A tyrosine, flanked by hydrophobic side chains and with an acidic stretch nearby, marks this site on the BTB domain of human Kelch repeat and BTB domain-containing protein 6.

The target sequence is CDVTIEVVTPGSGPGTGRLFPCNRNVLAAACPYFKSMFTGGMYESQQASVTMHDVDAESFEVLVDYCYTGRVSLSE

The starting 92-residue minibinder is DRNKRILSQLVPFMVGIFKKGLKENPKLINPKDPTKLGDEGIEYLSPFIDIMVQYARRGKKLKKIVKEVLEEEAKKSKITKLLKDHVESLLN

Co-folded model of the target and the binder:
């Protein structure tokens, strides 16, 4: 893993979020937003970690699982 | 319902992403028909489109939930309306 995505619940402070250690190339290949993030922005593209505030961790996990497997994980 | 909650959180996240992308590339919306995604917009939203389609194809209950979330969120944002119309076209 070469990047860590921290997902922070609104109203929580820094360092309180859930961590998703990921591979930049896997995320970028599956998701054009991550491709742009990792190849475009100067600060975010160079950082070992990125903080996200606008999504909850369980929902972000679905996106990450999709990026890695091409499938969604569902519970009944 | 957990699945409805997840989908309802992913849509506003997608909207924020699309708005940022649209500033860089107006062709994400079809330049000849602003009620439709352009080809680049479909590609840009492909993870979210595919997630919604995979949920909807698991069964009638999840298909209904996906349609409900898309309908509710489309009332809040034109961007979600574009997603809704495209996803529903794939489900027919």
């Amino acid at each position: 893993c070469d990047v860590t995505i921290e997902v922070v619940t609104p109203g929580s402070g820094p360092g309180t979020g859930r961590l998703f250690p990921c591979n930049r190339n896997v995320l970028a290949a599956a998701c054009p937003y991550f491709k742009s993030m990792f190849t475009g922005g100067m600060y975010e593209s160079q950082q070992a970690s990125v903080t996200m505030h606008d999504v909850d961790a369980e929902s972000f996990e679905v996106l990450v699982d999709y990026c890695y497997t091409g499938r969604v994980s569902l519970s009944e | 319902d957990r699945n409805k909650r997840i989908l309802s959180q992913l849509v506003p996240f997608m909207v924020g992403i699309f708005k940022k992308g649209l500033k860089e590339n107006p062709k994400l919306i079809n330049p000849k028909d602003p009620t439709k995604l352009g080809d680049e917009g479909i590609e840009y939203l492909s993870p979210f489109i595919d997630i919604m389609v995979q949920y909807a194809r698991r069964g009638k209950k999840l298909k209904k939930i996906v349609k409900e979330v898309l309908e509710e969120e489309a009332k809040k944002s034109k961007i979600t309306k574009l997603l809704k119309d495209h996803v529903e076209s794939l489900l027919n």

All structures and binding outcomes here are computed, and none has been checked by experiment.

The binder's helix 2 meets that tyrosine, Tyr66, and the target's Val72 and Leu74. Helix 1 runs from the target's acidic Asp56 and Glu58 to its Tyr33. Each trial alters the current lead, initially the starting design.

What does Y44M do in helix 2? Computed binding stays about the same. The binder's Tyr44 rests against target Pro32, which methionine only grazes, so that ring contact appears dispensable. The substitution is not kept.

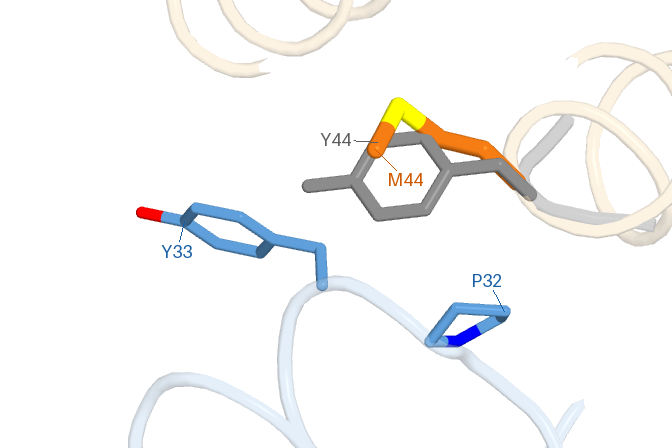
Y44M beside target Pro32 and Tyr33, with the old side chain gray, the new one orange and target residues blue. Each close-up shows one of several predicted models, with close polar atoms joined by dashes; the discussion ignores those that don't recur across predictions.

How does K19E/R58Q/A74G fare? Computed binding holds level, and the current lead stays. In helix 2, the binder's Arg58 hydrogen-bonds to the backbone of target Val72 and lies against Leu74, whereas glutamine only brushes them. New contacts elsewhere with target Leu74 and Glu76 may compensate. Binder positions 19 and 74 make no lasting contact.

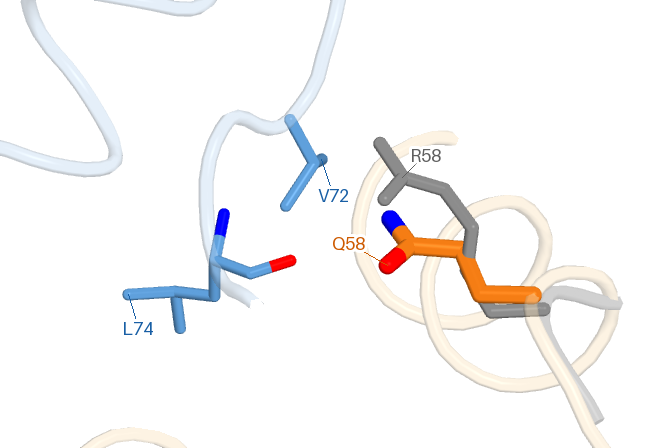
R58Q with target Val72 and Leu74.

What follows from G16K/K60S/T80V? There is no real change in computed binding, so the set is left behind. Lys16 in helix 1 forms a salt bridge to target Asp54 that glycine cannot, while binder positions 60 and 80 stay off the interface. The binder's Arg58 trades its backbone hydrogen bond for a bridge to target Glu76, and Arg5 loses target Asp56, so gains and losses may cancel.

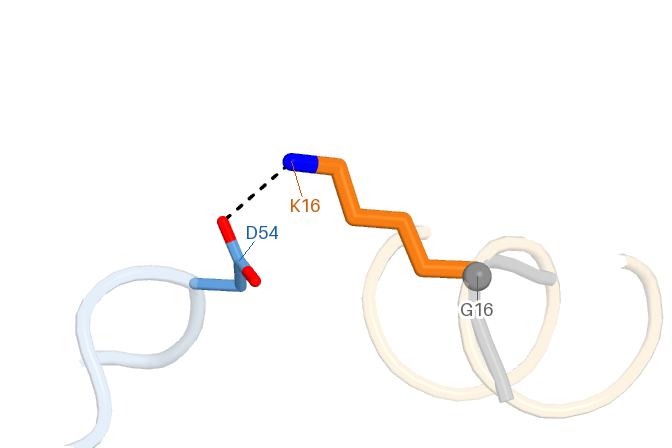
G16K with target Asp54.

Does F13L/Y44F/Y55L move computed binding? Hardly at all, and the current lead stands. In helix 1, Leu13 keeps phenylalanine's contact with target Val55 but not with Met52. In helix 2, Phe44 still meets target Pro32, and Leu55 still meets target Val72 and Leu74, suggesting that neither tyrosine hydroxyl is essential.

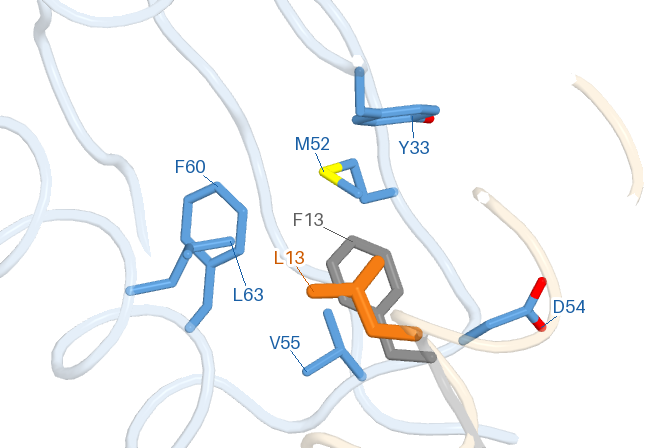
F13L among target Tyr33, Met52, Val55, Phe60 and Leu63.

What comes of K20E/R58Q/E88L? Computed binding is essentially unchanged, and nothing is carried forward. This time the binder's Gln58 keeps the hydrogen bond to target Val72, though it gives up Leu74. Binder position 20 skims target Tyr33 with either charge, and position 88 in helix 4 has no stable partner on the target.

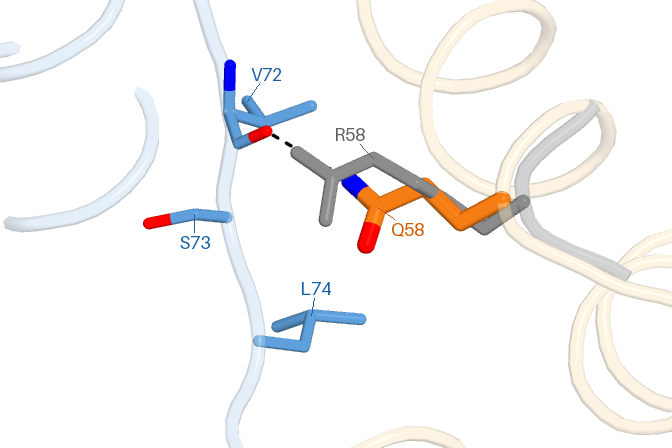
R58Q beside target Val72, Ser73 and Leu74.

How about R2F, at the start of helix 1? It leaves computed binding about where it was and is not adopted. The binder's Arg2 forms a salt bridge with target Glu58 and a hydrogen bond with Ser75. Phenylalanine lies against both, so packing may stand in for the polar bonds.

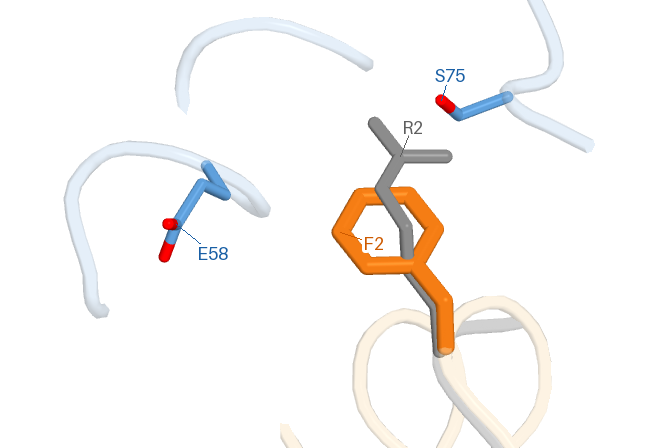
R2F with target Glu58 and Ser75.

What is the effect of I6N/P47W/I51M? Computed binding stays level, as does the choice of lead. In helix 1, Asn6 exchanges isoleucine's packing against target Glu58, Ser59 and Val62 for a hydrogen bond to Asp56. In helix 2, Trp47 leaves target Pro32 but reaches Ala30 and Cys67, while Met51 loses target Leu63. Both still touch Tyr66, which may explain the tolerance.

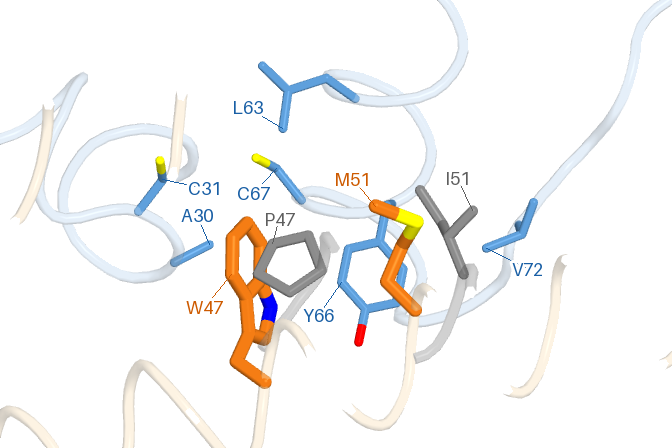
P47W/I51M near target Ala30, Cys31, Leu63, Tyr66, Cys67 and Val72, with the old binder overlaid on the new pose.

Where does R5K/I6Q/F13L, all in helix 1, take the design? Computed binding goes down, and the set is dropped. Lys5 loses arginine's salt bridges to target Asp56 and Glu58, Gln6 retains only target Val62 of isoleucine's partners, and Leu13 shifts from target Met52 toward Phe60 and Leu63. The binder's Arg2 also loses its bridge to Glu58. Since Leu13 and a polar residue at position 6 are tolerated in earlier combinations, the lost charge pairing is a plausible cause, though no substitution is tested alone.

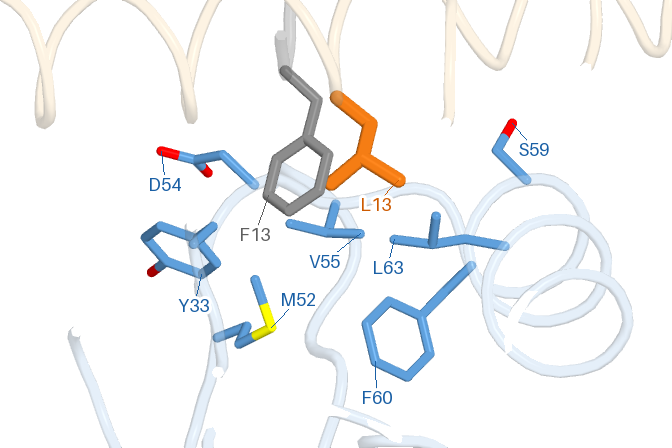
F13L with target Met52, Val55, Ser59, Phe60 and Leu63.

What happens with I17V/D50F/Y55V? Little changes in computed binding, and the starting design remains the current lead. The binder's Val17 still touches target Tyr33, and its Val55 still touches target Val72 and Leu74. Phe50 in helix 2 stays against target Tyr66 without aspartate's hydrogen bond, suggesting that this bond is not required.

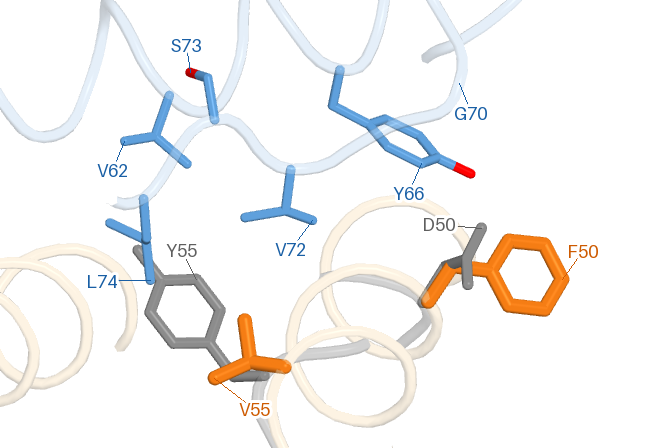
D50F/Y55V near target Val62, Tyr66, Val72 and Leu74.

How does Q9R/M52L/T80V compare? Computed binding goes up slightly, and this becomes the current lead. In helix 1, Gln9 only grazes target Asp56 and Ser59, whereas the longer, positive Arg9 lies against Asp56 and forms a salt bridge, which Arg5 gives up. The binder's Leu10 also gains target Val62. Binder positions 52 and 80 make no lasting contact, so Arg9 is a plausible contributor, but its share cannot be separated.

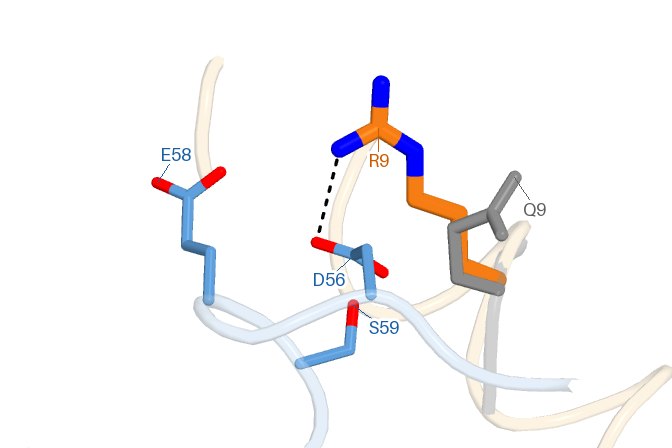
Q9R with target Asp56, Glu58 and Ser59.

What does R58S/A74G/L82I do to this design? Computed binding neither rises nor falls appreciably, and the set is not kept. The short Ser58 in helix 2 loses the hydrogen bond to target Val72 and scarcely reaches Leu74. A new salt bridge from binder Arg2 to target Glu76 may offset this. Binder positions 74 and 82 remain off the interface.

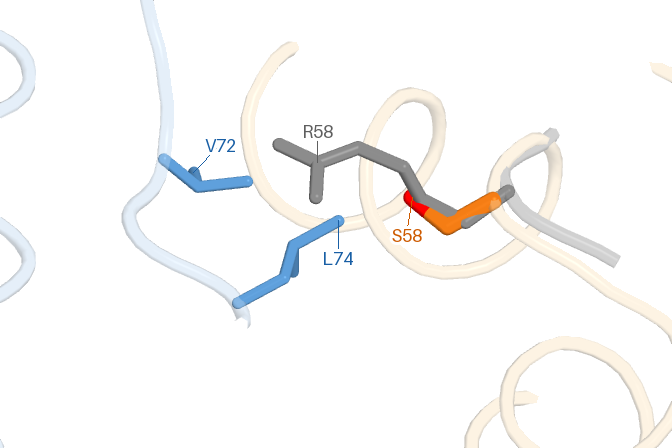
R58S with target Val72 and Leu74.

And L62G, in helix 3? Computed binding goes up by a large margin, giving a new current lead. The binder's Leu62 only skims target Leu74, and glycine makes no lasting contact. Elsewhere, binder Asn3 gains packing with target Leu74 and a hydrogen bond to Ser75, and binder Ile6 gains a backbone hydrogen bond with target Ser59, although Arg9, Gln54 and Tyr55 of the binder lose some packing. Removing the leucine may let helix 1 settle differently, but the contacts do not fully explain so large a gain.

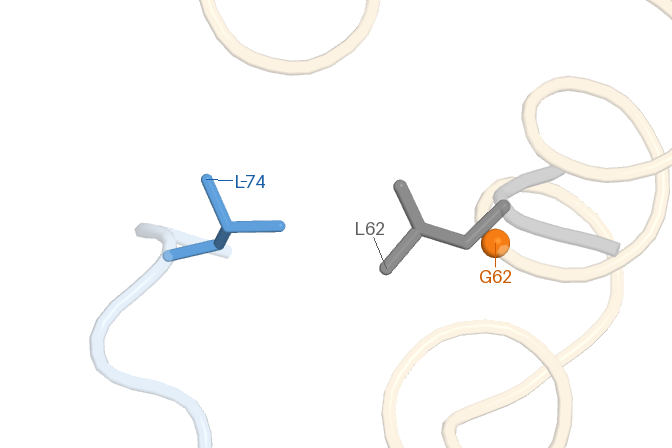
L62G beside target Leu74.

Does D1N, at the binder's amino terminus, matter? Computed binding is much the same, so Asp1 stays. Neither residue engages the target steadily, and the loss of hydrogen bonds from binder Asn3 to target Ser75 and from binder Lys61 to target Glu76 carries no evident cost.

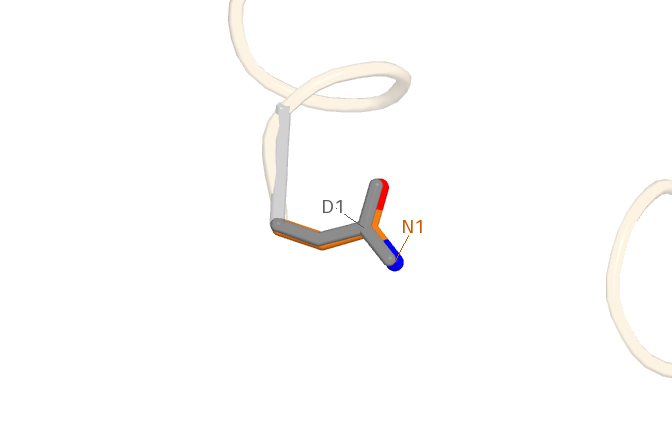
D1N, with no target residue near enough to draw.

What results from G16K/G21A/K60S? Computed binding goes up slightly, and all three substitutions join the current lead. Unlike glycine, Lys16 in helix 1 reaches target Asp54 and forms a salt bridge, while Ala21 and Ser60 make no lasting contact. The binder's Phe13 and Tyr44 also gain target Tyr33. The same bridge brings no gain in G16K/K60S/T80V, so the benefit may depend on the intervening substitutions or on Ala21 steadying helix 1.

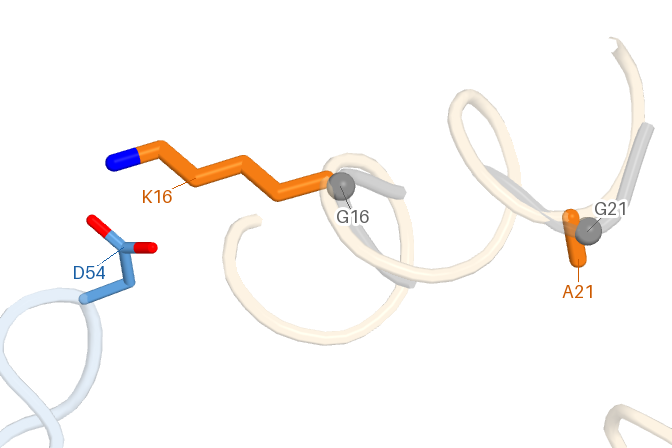
G16K/G21A with target Asp54.

How does the design respond to K67E in helix 3? Computed binding holds steady, and the substitution is set aside. Neither charge makes lasting contact with the target. Binder Ile51 regains target Val72, while binder Asn3 loses a hydrogen bond to target Ser75.

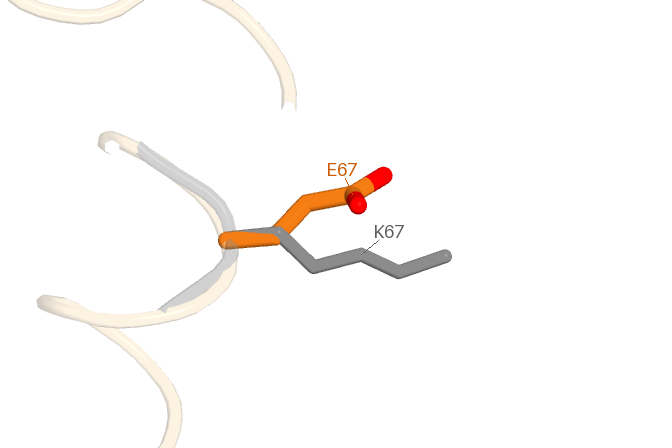
K67E, with no target residue close enough to show.

The best design overall carries Q9R/G16K/G21A/M52L/K60S/L62G/T80V, and its computed binding is far above that of the start, with a confidently predicted interface. Its sequence is DRNKRILSRLVPFMVKIFKKALKENPKLINPKDPTKLGDEGIEYLSPFIDILVQYARRGSKGKKIVKEVLEEEAKKSKIVKLLKDHVESLLN

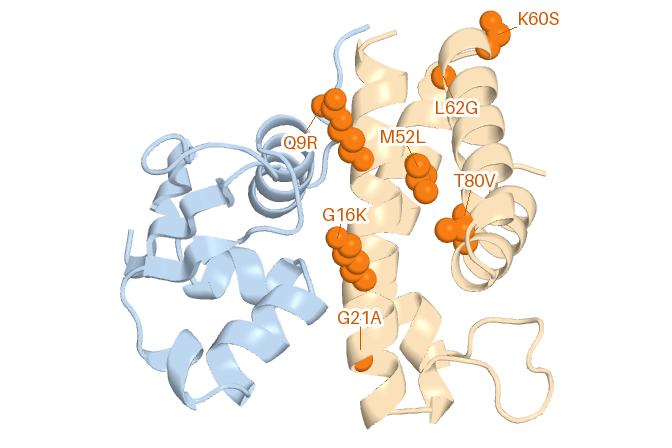
The final complex, with the target pale blue, the binder pale orange and side chains that differ from the start as orange spheres.

The predictions favor a binder whose helix 1 offers long, positive side chains to the target's acidic stretch: Arg2 and Arg5 to Glu58, Arg9 to Asp56 and Glu58, and Lys16 to Asp54. Between them, hydrophobic residues at binder positions 6, 7, 10, 13 and 17 cover the target from Leu74 to Tyr33.

On helix 2, they favor nonpolar or aromatic side chains at positions 44, 47, 48, 51 and 55 against target Pro32, Leu63, Tyr66 and Leu74, with latitude in size where tested. The binder's Asp50 hydrogen-bonds to Tyr66, and its Gln54 and Arg58 to the backbone of the following target loop, though Asp50 and Arg58 appear replaceable. The clearest single preference is for glycine over leucine at binder position 62. The predictions argue against restoring that bulk, and against combined changes at positions 5, 6 and 13 that strip helix 1 of its salt bridges.